# Nanobody variants against an Xre/MbcA/ParS-like antitoxin domain

The surface covered by this nanobody was mostly helical, with aromatic and aliphatic side chains lying among charged ones. It belonged to an antitoxin Xre/MbcA/ParS-like toxin-binding domain-containing protein from Pseudomonadota.

Target sequence: MTENFAVQYSKVLKRATQVLGSREAAERWMAAPALGLERRRPIDMLSNAEDLEVLETFLGRIEYGVYH

Starting nanobody: QVQLQESGGGLVQPGSSLRLSCAASGFTFSDYDMHWVRQAPGKGPEWVSIILRFLDYTNYATSVKGRFSISRDNPSKTLYLQMNSLRPEDSAVYYCARPRGGFFVSRNLLDALDYRGQGTQVTVSS

The two are predicted to dock like this:
Amino acid sequence: MTENFAVQYSKVLKRATQVLGSREAAERWMAAPALGLERRRPIDMLSNAEDLEVLETFLGRIEYGVYH
Amino acid sequence: QVQLQESGGGLVQPGSSLRLSCAASGFTFSDYDMHWVRQAPGKGPEWVSIILRFLDYTNYATSVKGRFSISRDNPSKTLYLQMNSLRPEDSAVYYCARPRGGFFVSRNLLDALDYRGQGTQVTVSS
Repeated sequence: MTENFAVQYSKVLKRATQVLGSREAAERWMAAPALGLERRRPIDMLSNAEDLEVLETFLGRIEYGVYH
Repeated sequence: QVQLQESGGGLVQPGSSLRLSCAASGFTFSDYDMHWVRQAPGKGPEWVSIILRFLDYTNYATSVKGRFSISRDNPSKTLYLQMNSLRPEDSAVYYCARPRGGFFVSRNLLDALDYRGQGTQVTVSS
């Protein structure tokens, strides 16, 4: 429970690496404010379940081509 | 090969400060996020802090936030943990850790980290 950030960061980074194609792209995405996330950085959204669901939904849209 | 050597622990009174160091060798230090974890007797390991390899970003367990500060010096291949306002519940063996394969992994910290050094003992006692 208390180690939630480290576990969640690793899981989301791995997922983002799969979706975005490289660890470097995933790291840039984690660190960059995004309009689709109300200008929040994904790395700042790892502390609660609601934000984690928003991140997974966002990545799912990218993976299945919604933003083409 | 990959080696991590922690130092700087000791016996101190509550409210004291300590600065831990972690000397790294056998890998490209600047390519890795680095962590501190700690383990008190009879307890499982507890994640303490992270510092990222490429971004000026740090984060901390709630129990130490505001009191501890992680930093790194890539030229000297050294990771640091500045511990202020120490409490008896901070007593533990402290380990620095490199993520396996570049990721901090697994719900079970012991299996994921392999603890790269021997650790340094911090004891906070009146």

Every structure and outcome here reflects a computed view of the interface, not an experiment. Residues are numbered sequentially along each chain, without an antibody numbering scheme. Each step mutated the parent, meaning the best design up to that point.

Step 1. L52H replaced a CDR2 leucine that rested against the target's Tyr9. The variant was far inferior by the score. It could not be placed reliably on the target, so any reason is tentative, but polar histidine may have suited this hydrophobic contact poorly.

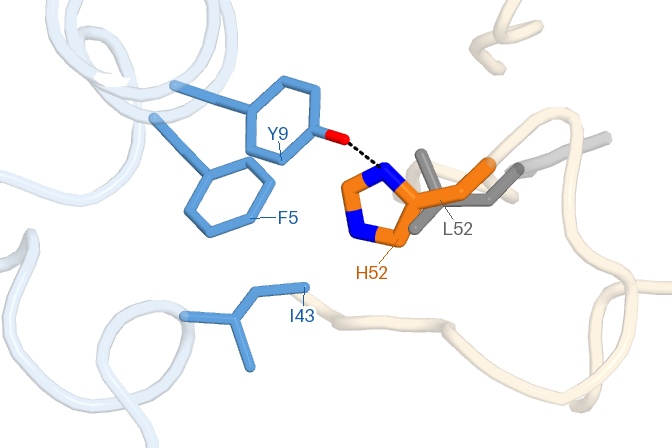
L52H beside target Phe5, Tyr9 and Ile43, with the old side chain in gray, the new one in orange and target residues in blue. Only one of the repeated predictions is pictured each time, with dashes for its possible hydrogen bonds; the text counts only contacts that most of the models share.

Step 2. F54G+Y57I removed two CDR2 rings: Phe54 lay against target Glu27, and Tyr57 against target Phe5 and Ile43. The pair was expected to reduce affinity greatly. No dependable complex emerged; lost aromatic packing was a plausible cause, though the two mutations could not be separated.

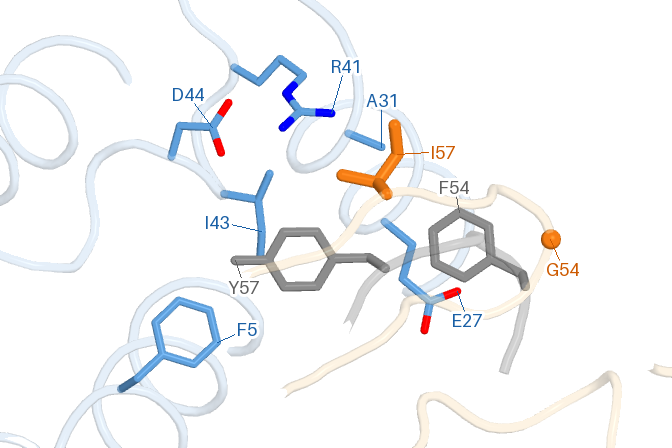
F54G+Y57I among target Phe5, Glu27, Ala31, Arg41, Ile43 and Asp44.

Step 3. F54P+L55K changed neighbours that touched target Glu27 and Ala31, respectively. By the score, the result was far inferior, and its position on the target was uncertain. Proline may have distorted the loop, while lysine put a charge where a nonpolar contact had been.

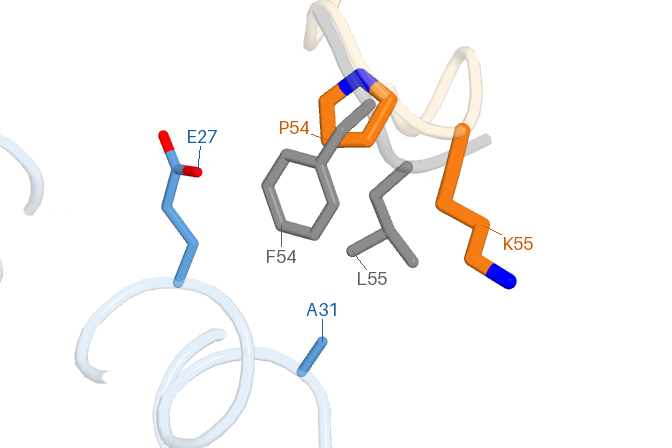
F54P+L55K laid onto the parent's pose, near target Glu27 and Ala31.

Step 4. Y57A+F104S shrank Tyr57, which met target Phe5 and Ile43, and CDR3 Phe104, which grazed target Ser10. This was expected to enhance affinity, and the variant became the parent. The binder shifted, setting Ala57 against target Ala31 and Ser104 lightly against Ser10 and Lys14. Binder Asp33 gained a hydrogen bond to target Tyr9, and Ile50 and Leu52 reached target Ile43 and Met30, although Arg53 lost its salt bridge to target Glu24. Less bulk at one or both sites probably allowed a better seating.

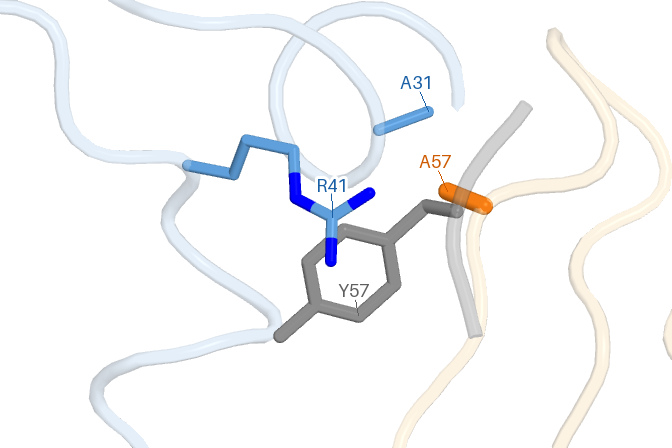
Y57A near target Ala31 and Arg41, with the old binder laid onto the new pose.

Step 5. L55I+L109K altered Leu55, which sat on target Ala31 and Ala32, and Leu109, which brushed target Glu3, Ala6 and Val7. A large reduction in affinity was expected. With no trustworthy arrangement to inspect, either the altered branching at 55 or the new charge at 109 could have been responsible.

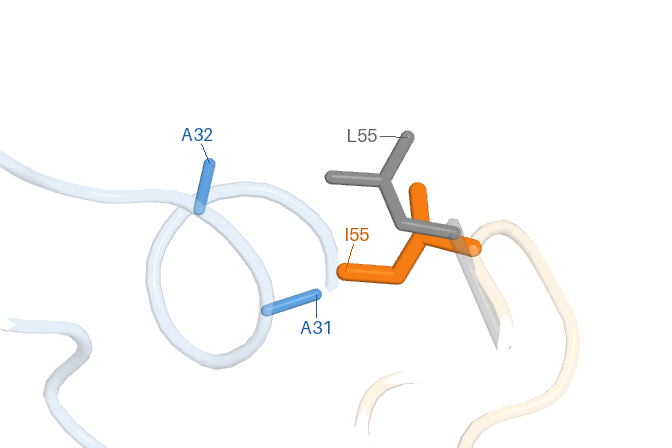
L55I laid onto the parent's pose, beside target Ala31 and Ala32.

Step 6. R53K+F54L exchanged Arg53, salt-bridged to target Glu27, and Phe54, which spanned target Glu24, Glu27 and Arg28. The variant proved inferior by the score. Lys53 kept the bridge, but Leu54 reached only Glu27 and Arg28, suggesting that leucine covered this helix less fully than the ring had.

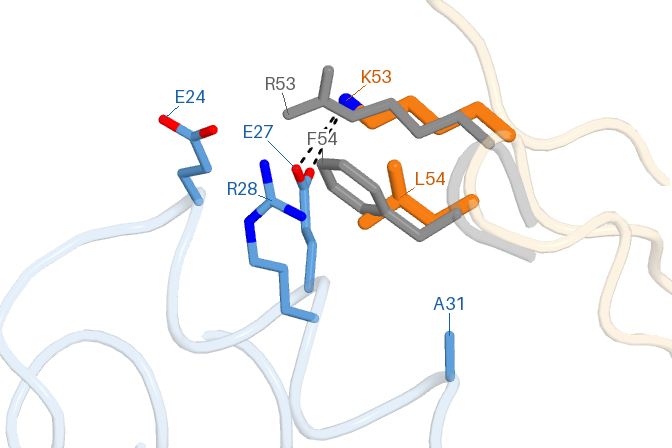
R53K+F54L with target Glu24, Glu27, Arg28 and Ala31.

Step 7. A57I+V105T changed Ala57, against target Ala31, and Val105, against target Lys11 and Lys14. Together they were expected to reduce affinity sharply. Ile57 only skimmed Ala31 and Ile43, Thr105 kept just Lys14, and binder Leu52 and Leu55 lost target Met30 and Ala31. Isoleucine may have crowded CDR2, though the more polar threonine could also have contributed.

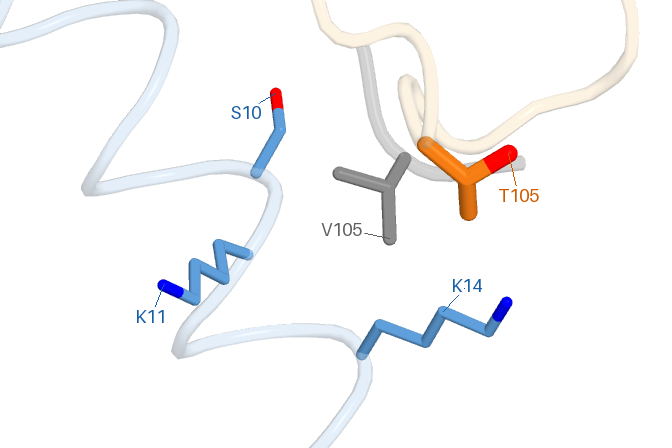
V105T beside target Ser10, Lys11 and Lys14.

Step 8. L113F enlarged a CDR3 residue that had no consistent target contact. Superior by the score, it was carried forward. Phe113 lightly touched target Ala6, binder Phe103 reached target Thr17, and the hydrogen bond from binder Ser106 to target Ser10 became a backbone one, while Ile50 lost target Ile43. The direct contact was small, so the ring may have helped by settling CDR3.

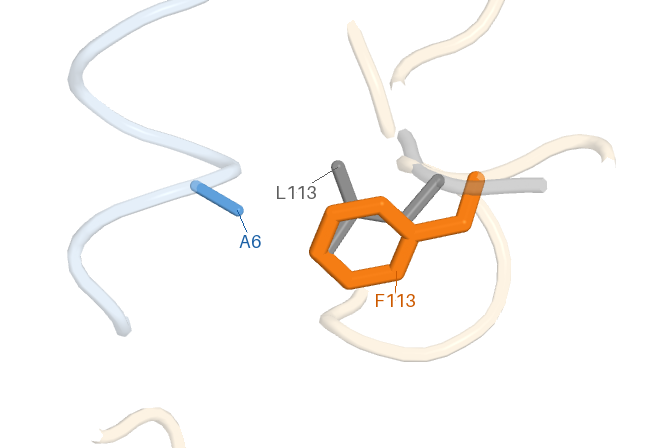
L113F next to target Ala6.

Step 9. R53S+S104T replaced the arginine paired with target Glu27 and a serine at the edge of target Ser10. The score placed the variant as far inferior. Ser53 made a hydrogen bond in place of the salt bridge, Thr104 grazed Ser10 and Lys14, and binder Phe54 came away from target Glu24 and Glu27. Losing the charge pair and adjacent packing probably outweighed new contacts with target Tyr9 and Ala6.

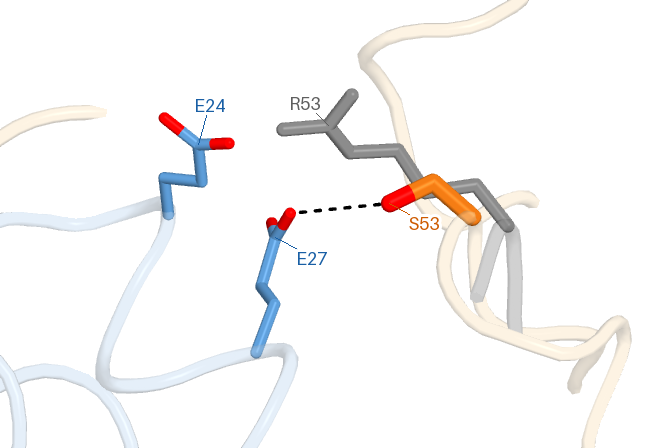
R53S with target Glu24 and Glu27.

Step 10. F103Y added a hydroxyl to the CDR3 ring lying on target Thr17. Predicted affinity was essentially unchanged, and the parent was kept. Tyr103 made the same contact, so the hydroxyl apparently neither helped nor interfered.

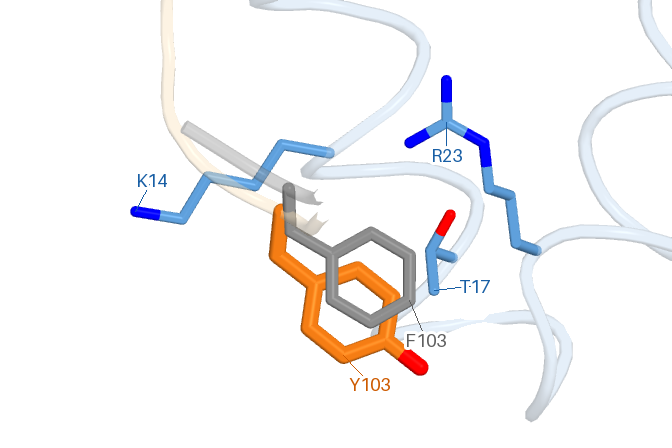
F103Y near target Lys14, Thr17 and Arg23.

Step 11. A57T+T58A altered Ala57, on target Ala31, and Thr58, whose backbone hydrogen-bonded to target Arg41. The variant was about level by the score and was not adopted. Thr57 touched Ala31 and Arg41 and bonded to the Ala31 backbone, and binder Asn59 gained a bond to target Asp44. Ala58 retained the Arg41 bond, as suited a main-chain interaction. Why the added contacts brought no benefit was unclear.

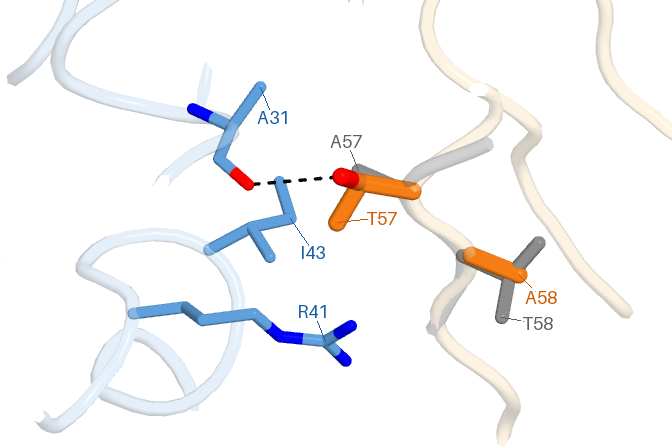
A57T+T58A beside target Ala31, Arg41 and Ile43.

Step 12. I50L+T58V changed Ile50, which contacted target Phe5 and Tyr9, and Thr58, bonded through its backbone to target Arg41. These mutations were expected to reduce affinity. Val58 preserved that bond, whereas Leu50 kept Phe5 but traded Tyr9 for Ile43. The shape of residue 50 seemed the likelier cause, though it was not tested alone.

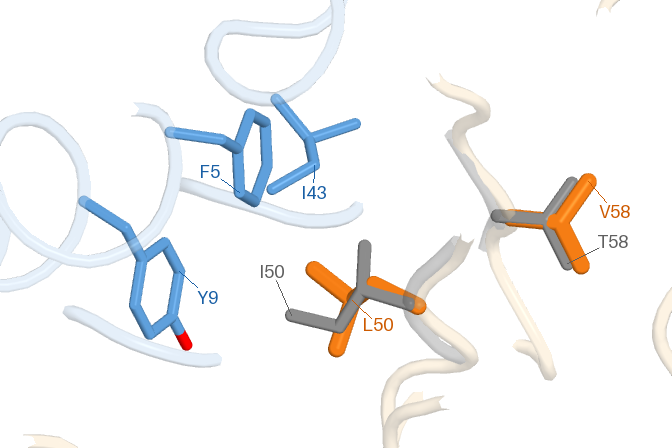
I50L+T58V with target Phe5, Tyr9 and Ile43.

Step 13. F54Q put an amide in place of the ring covering target Glu24, Glu27 and Arg28. On its own, it was far inferior by the score. Gln54 still met Glu27 and Arg28 but not Glu24, and binder Gly102 lost its backbone bond to target Arg23. Although charged, this patch apparently favored a broad nonpolar face against the carbon stems of its side chains.

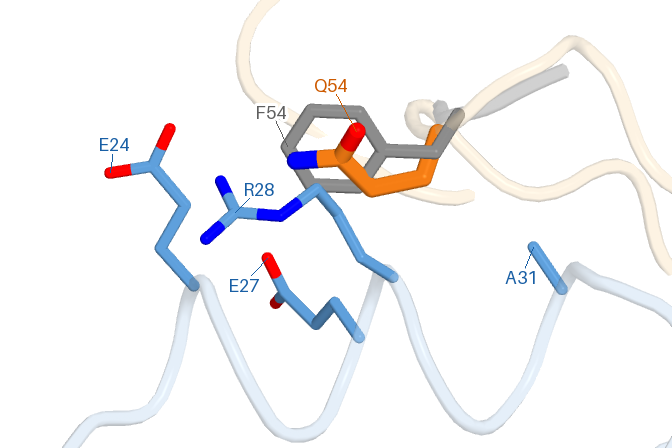
F54Q against target Glu24, Glu27, Arg28 and Ala31.

Step 14. D56G+R100E replaced Asp56, which had no lasting target contact, and CDR3 Arg100, which just reached target Arg23. The pair was expected to enhance affinity and gave the next parent. Gly56 stayed clear of the target, but Glu100 formed a salt bridge with Lys14, a hydrogen bond to Ser10 and a backbone bond to Arg23. Binder Asp33 and His35 closed onto target Tyr9 as Leu52 left it, and Phe103 lost target Thr17. An acid probably suited these basic surroundings better, although Gly56 may have helped indirectly.

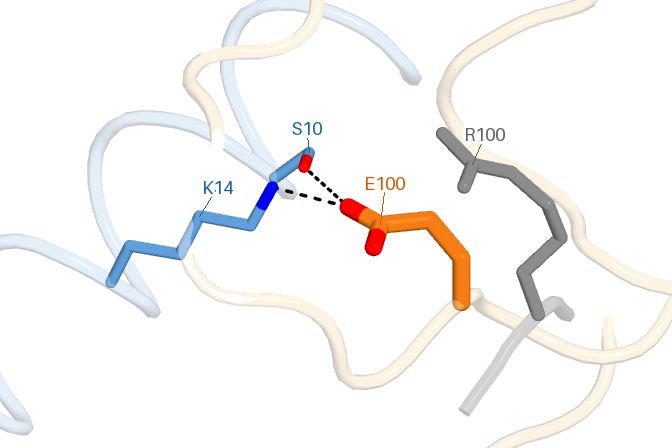
R100E with target Ser10 and Lys14.

Step 15. N108G+A112D changed Asn108, in marginal contact with target Val7, and Ala112, seated on target Ala6. The outcome was far inferior by the score. Gly108 made no stable contact, Asp112 only brushed Ala6, and binder Glu100 lost its links to target Ser10 and Lys14. A charge at a small nonpolar contact, or extra flexibility from glycine, may have unsettled CDR3.

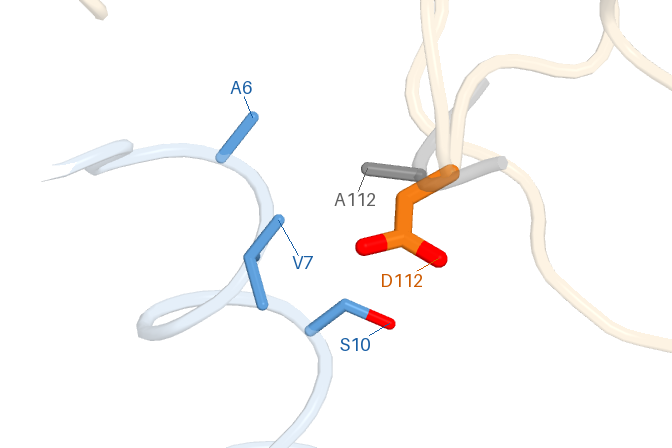
A112D near target Ala6, Val7 and Ser10.

Step 16. S104F restored the starting phenylalanine where serine now made a backbone hydrogen bond to target Lys14. It was expected to reduce affinity substantially. Phe104 merely grazed target Ser10 and Lys11, binder Glu100 lost its bonds to Ser10 and Lys14, and binder Ser106 lost its bond to Ser10. The ring seemed incompatible with this polar network, which supported a role for F104S in step 4.

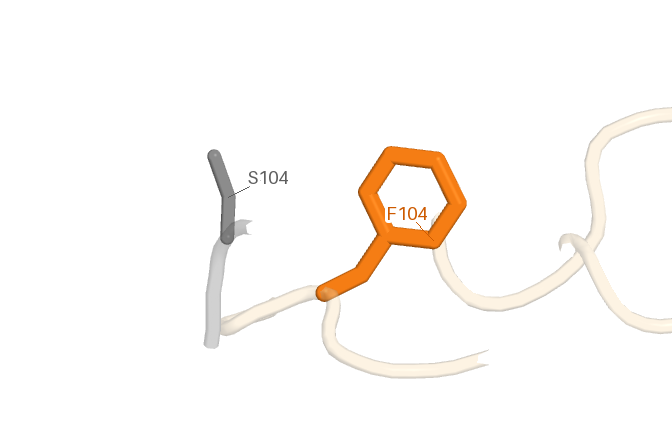
S104F, with the old binder laid onto the new pose.

Step 17. L55G removed the side chain resting on target Ala31 and Ala32. By the score, this variant was greatly inferior. Gly55 had no persistent contact, binder His35 and Pro99 lost target Tyr9, and Ile50 lost target Ile43. Leucine therefore probably helped to position the binder beyond its own small patch.

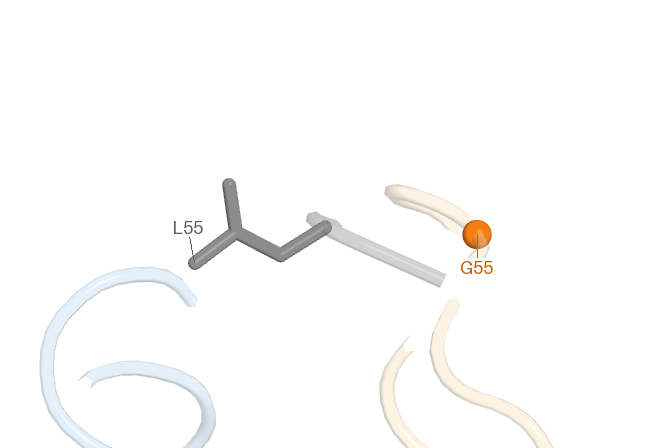
L55G, shown with the old binder laid onto the new pose.

Step 18. E100R+V105D changed Glu100, linked to target Ser10, Lys14 and Arg23, and Val105, which lay along target Lys11. A reduction in affinity was expected. Arg100 kept only the backbone bond to Arg23, while Asp105 left Lys11 and took over the salt bridge to Lys14. Relocating the acid apparently did not make up for the lost hydrogen bond and packing.

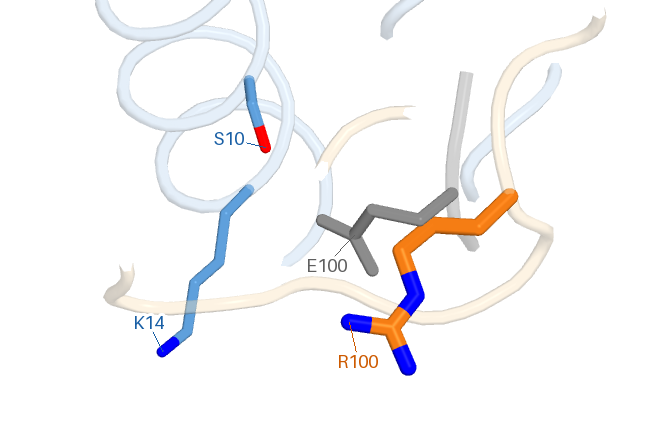
E100R beside target Ser10 and Lys14.

Step 19. F54G stripped away the ring lying across target Glu24, Glu27 and Arg28. This single mutation was expected to reduce affinity severely, and no reliable placement was found. As with leucine and glutamine, lost coverage of the helix was the likely reason, perhaps compounded by a looser loop.

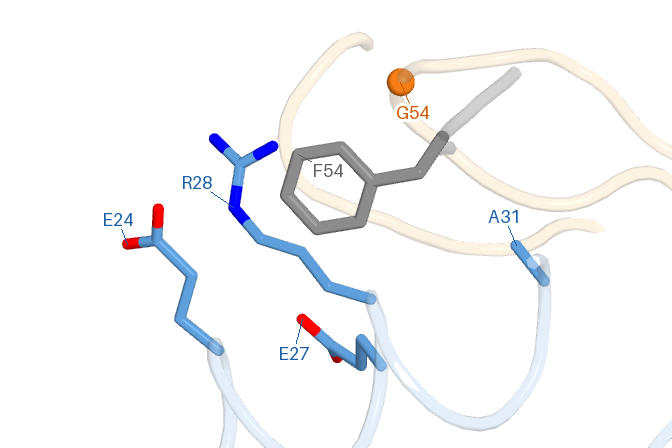
F54G laid onto the parent's pose, with target Glu24, Glu27, Arg28 and Ala31.

The best design was the parent from step 14, carrying D56G+Y57A+R100E+F104S+L113F. It was far superior to the start by the score, and its interface was predicted with confidence.

Final nanobody: QVQLQESGGGLVQPGSSLRLSCAASGFTFSDYDMHWVRQAPGKGPEWVSIILRFLGATNYATSVKGRFSISRDNPSKTLYLQMNSLRPEDSAVYYCARPEGGFSVSRNLLDAFDYRGQGTQVTVSS

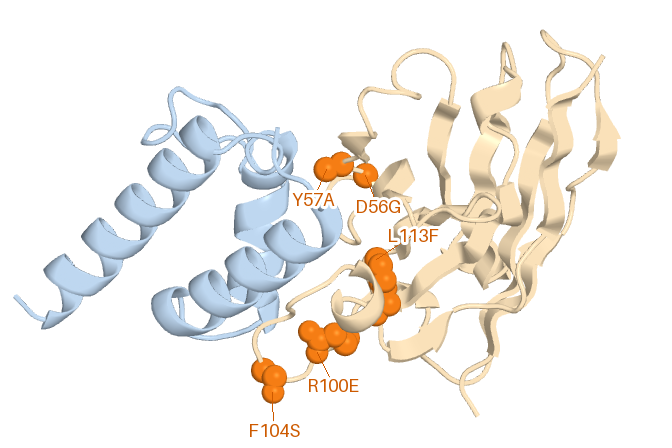
The whole final complex, with the target in pale blue, the binder in pale orange and side chains that differ from the start as orange spheres.

Overall, the predictions favored a hydrophobic CDR2 of particular shape: Ile50 on target Phe5, Tyr9 and Ile43, Leu52 on Met30, Ala31 and Ile43, Phe54 across Glu24, Glu27 and Arg28, and Leu55 on Ala31 and Ala32. Single mutations gave the clearest support for binder positions 52, 54 and 55. Paired mutations suggested keeping a positive residue at 53, opposite target Glu27, and a small one such as alanine or threonine at 57. Position 58 bonded through its backbone with every side chain tried.

In CDR3, the predictions favored glutamate at 100 and serines at 104 and 106, facing target Ser10 and Lys14. Nonpolar residues flanked them, with Val105 on target Lys11, and Ala112 and Phe113 on target Ala6. Either phenylalanine or tyrosine served at 103. The changes to avoid were histidine at 52, loss of the ring at 54, loss of the leucine at 55 and a bulky ring at 104. Less certainly, because they came in pairs, the predictions also disfavored isoleucine at 57, arginine at 100 and aspartate at 112.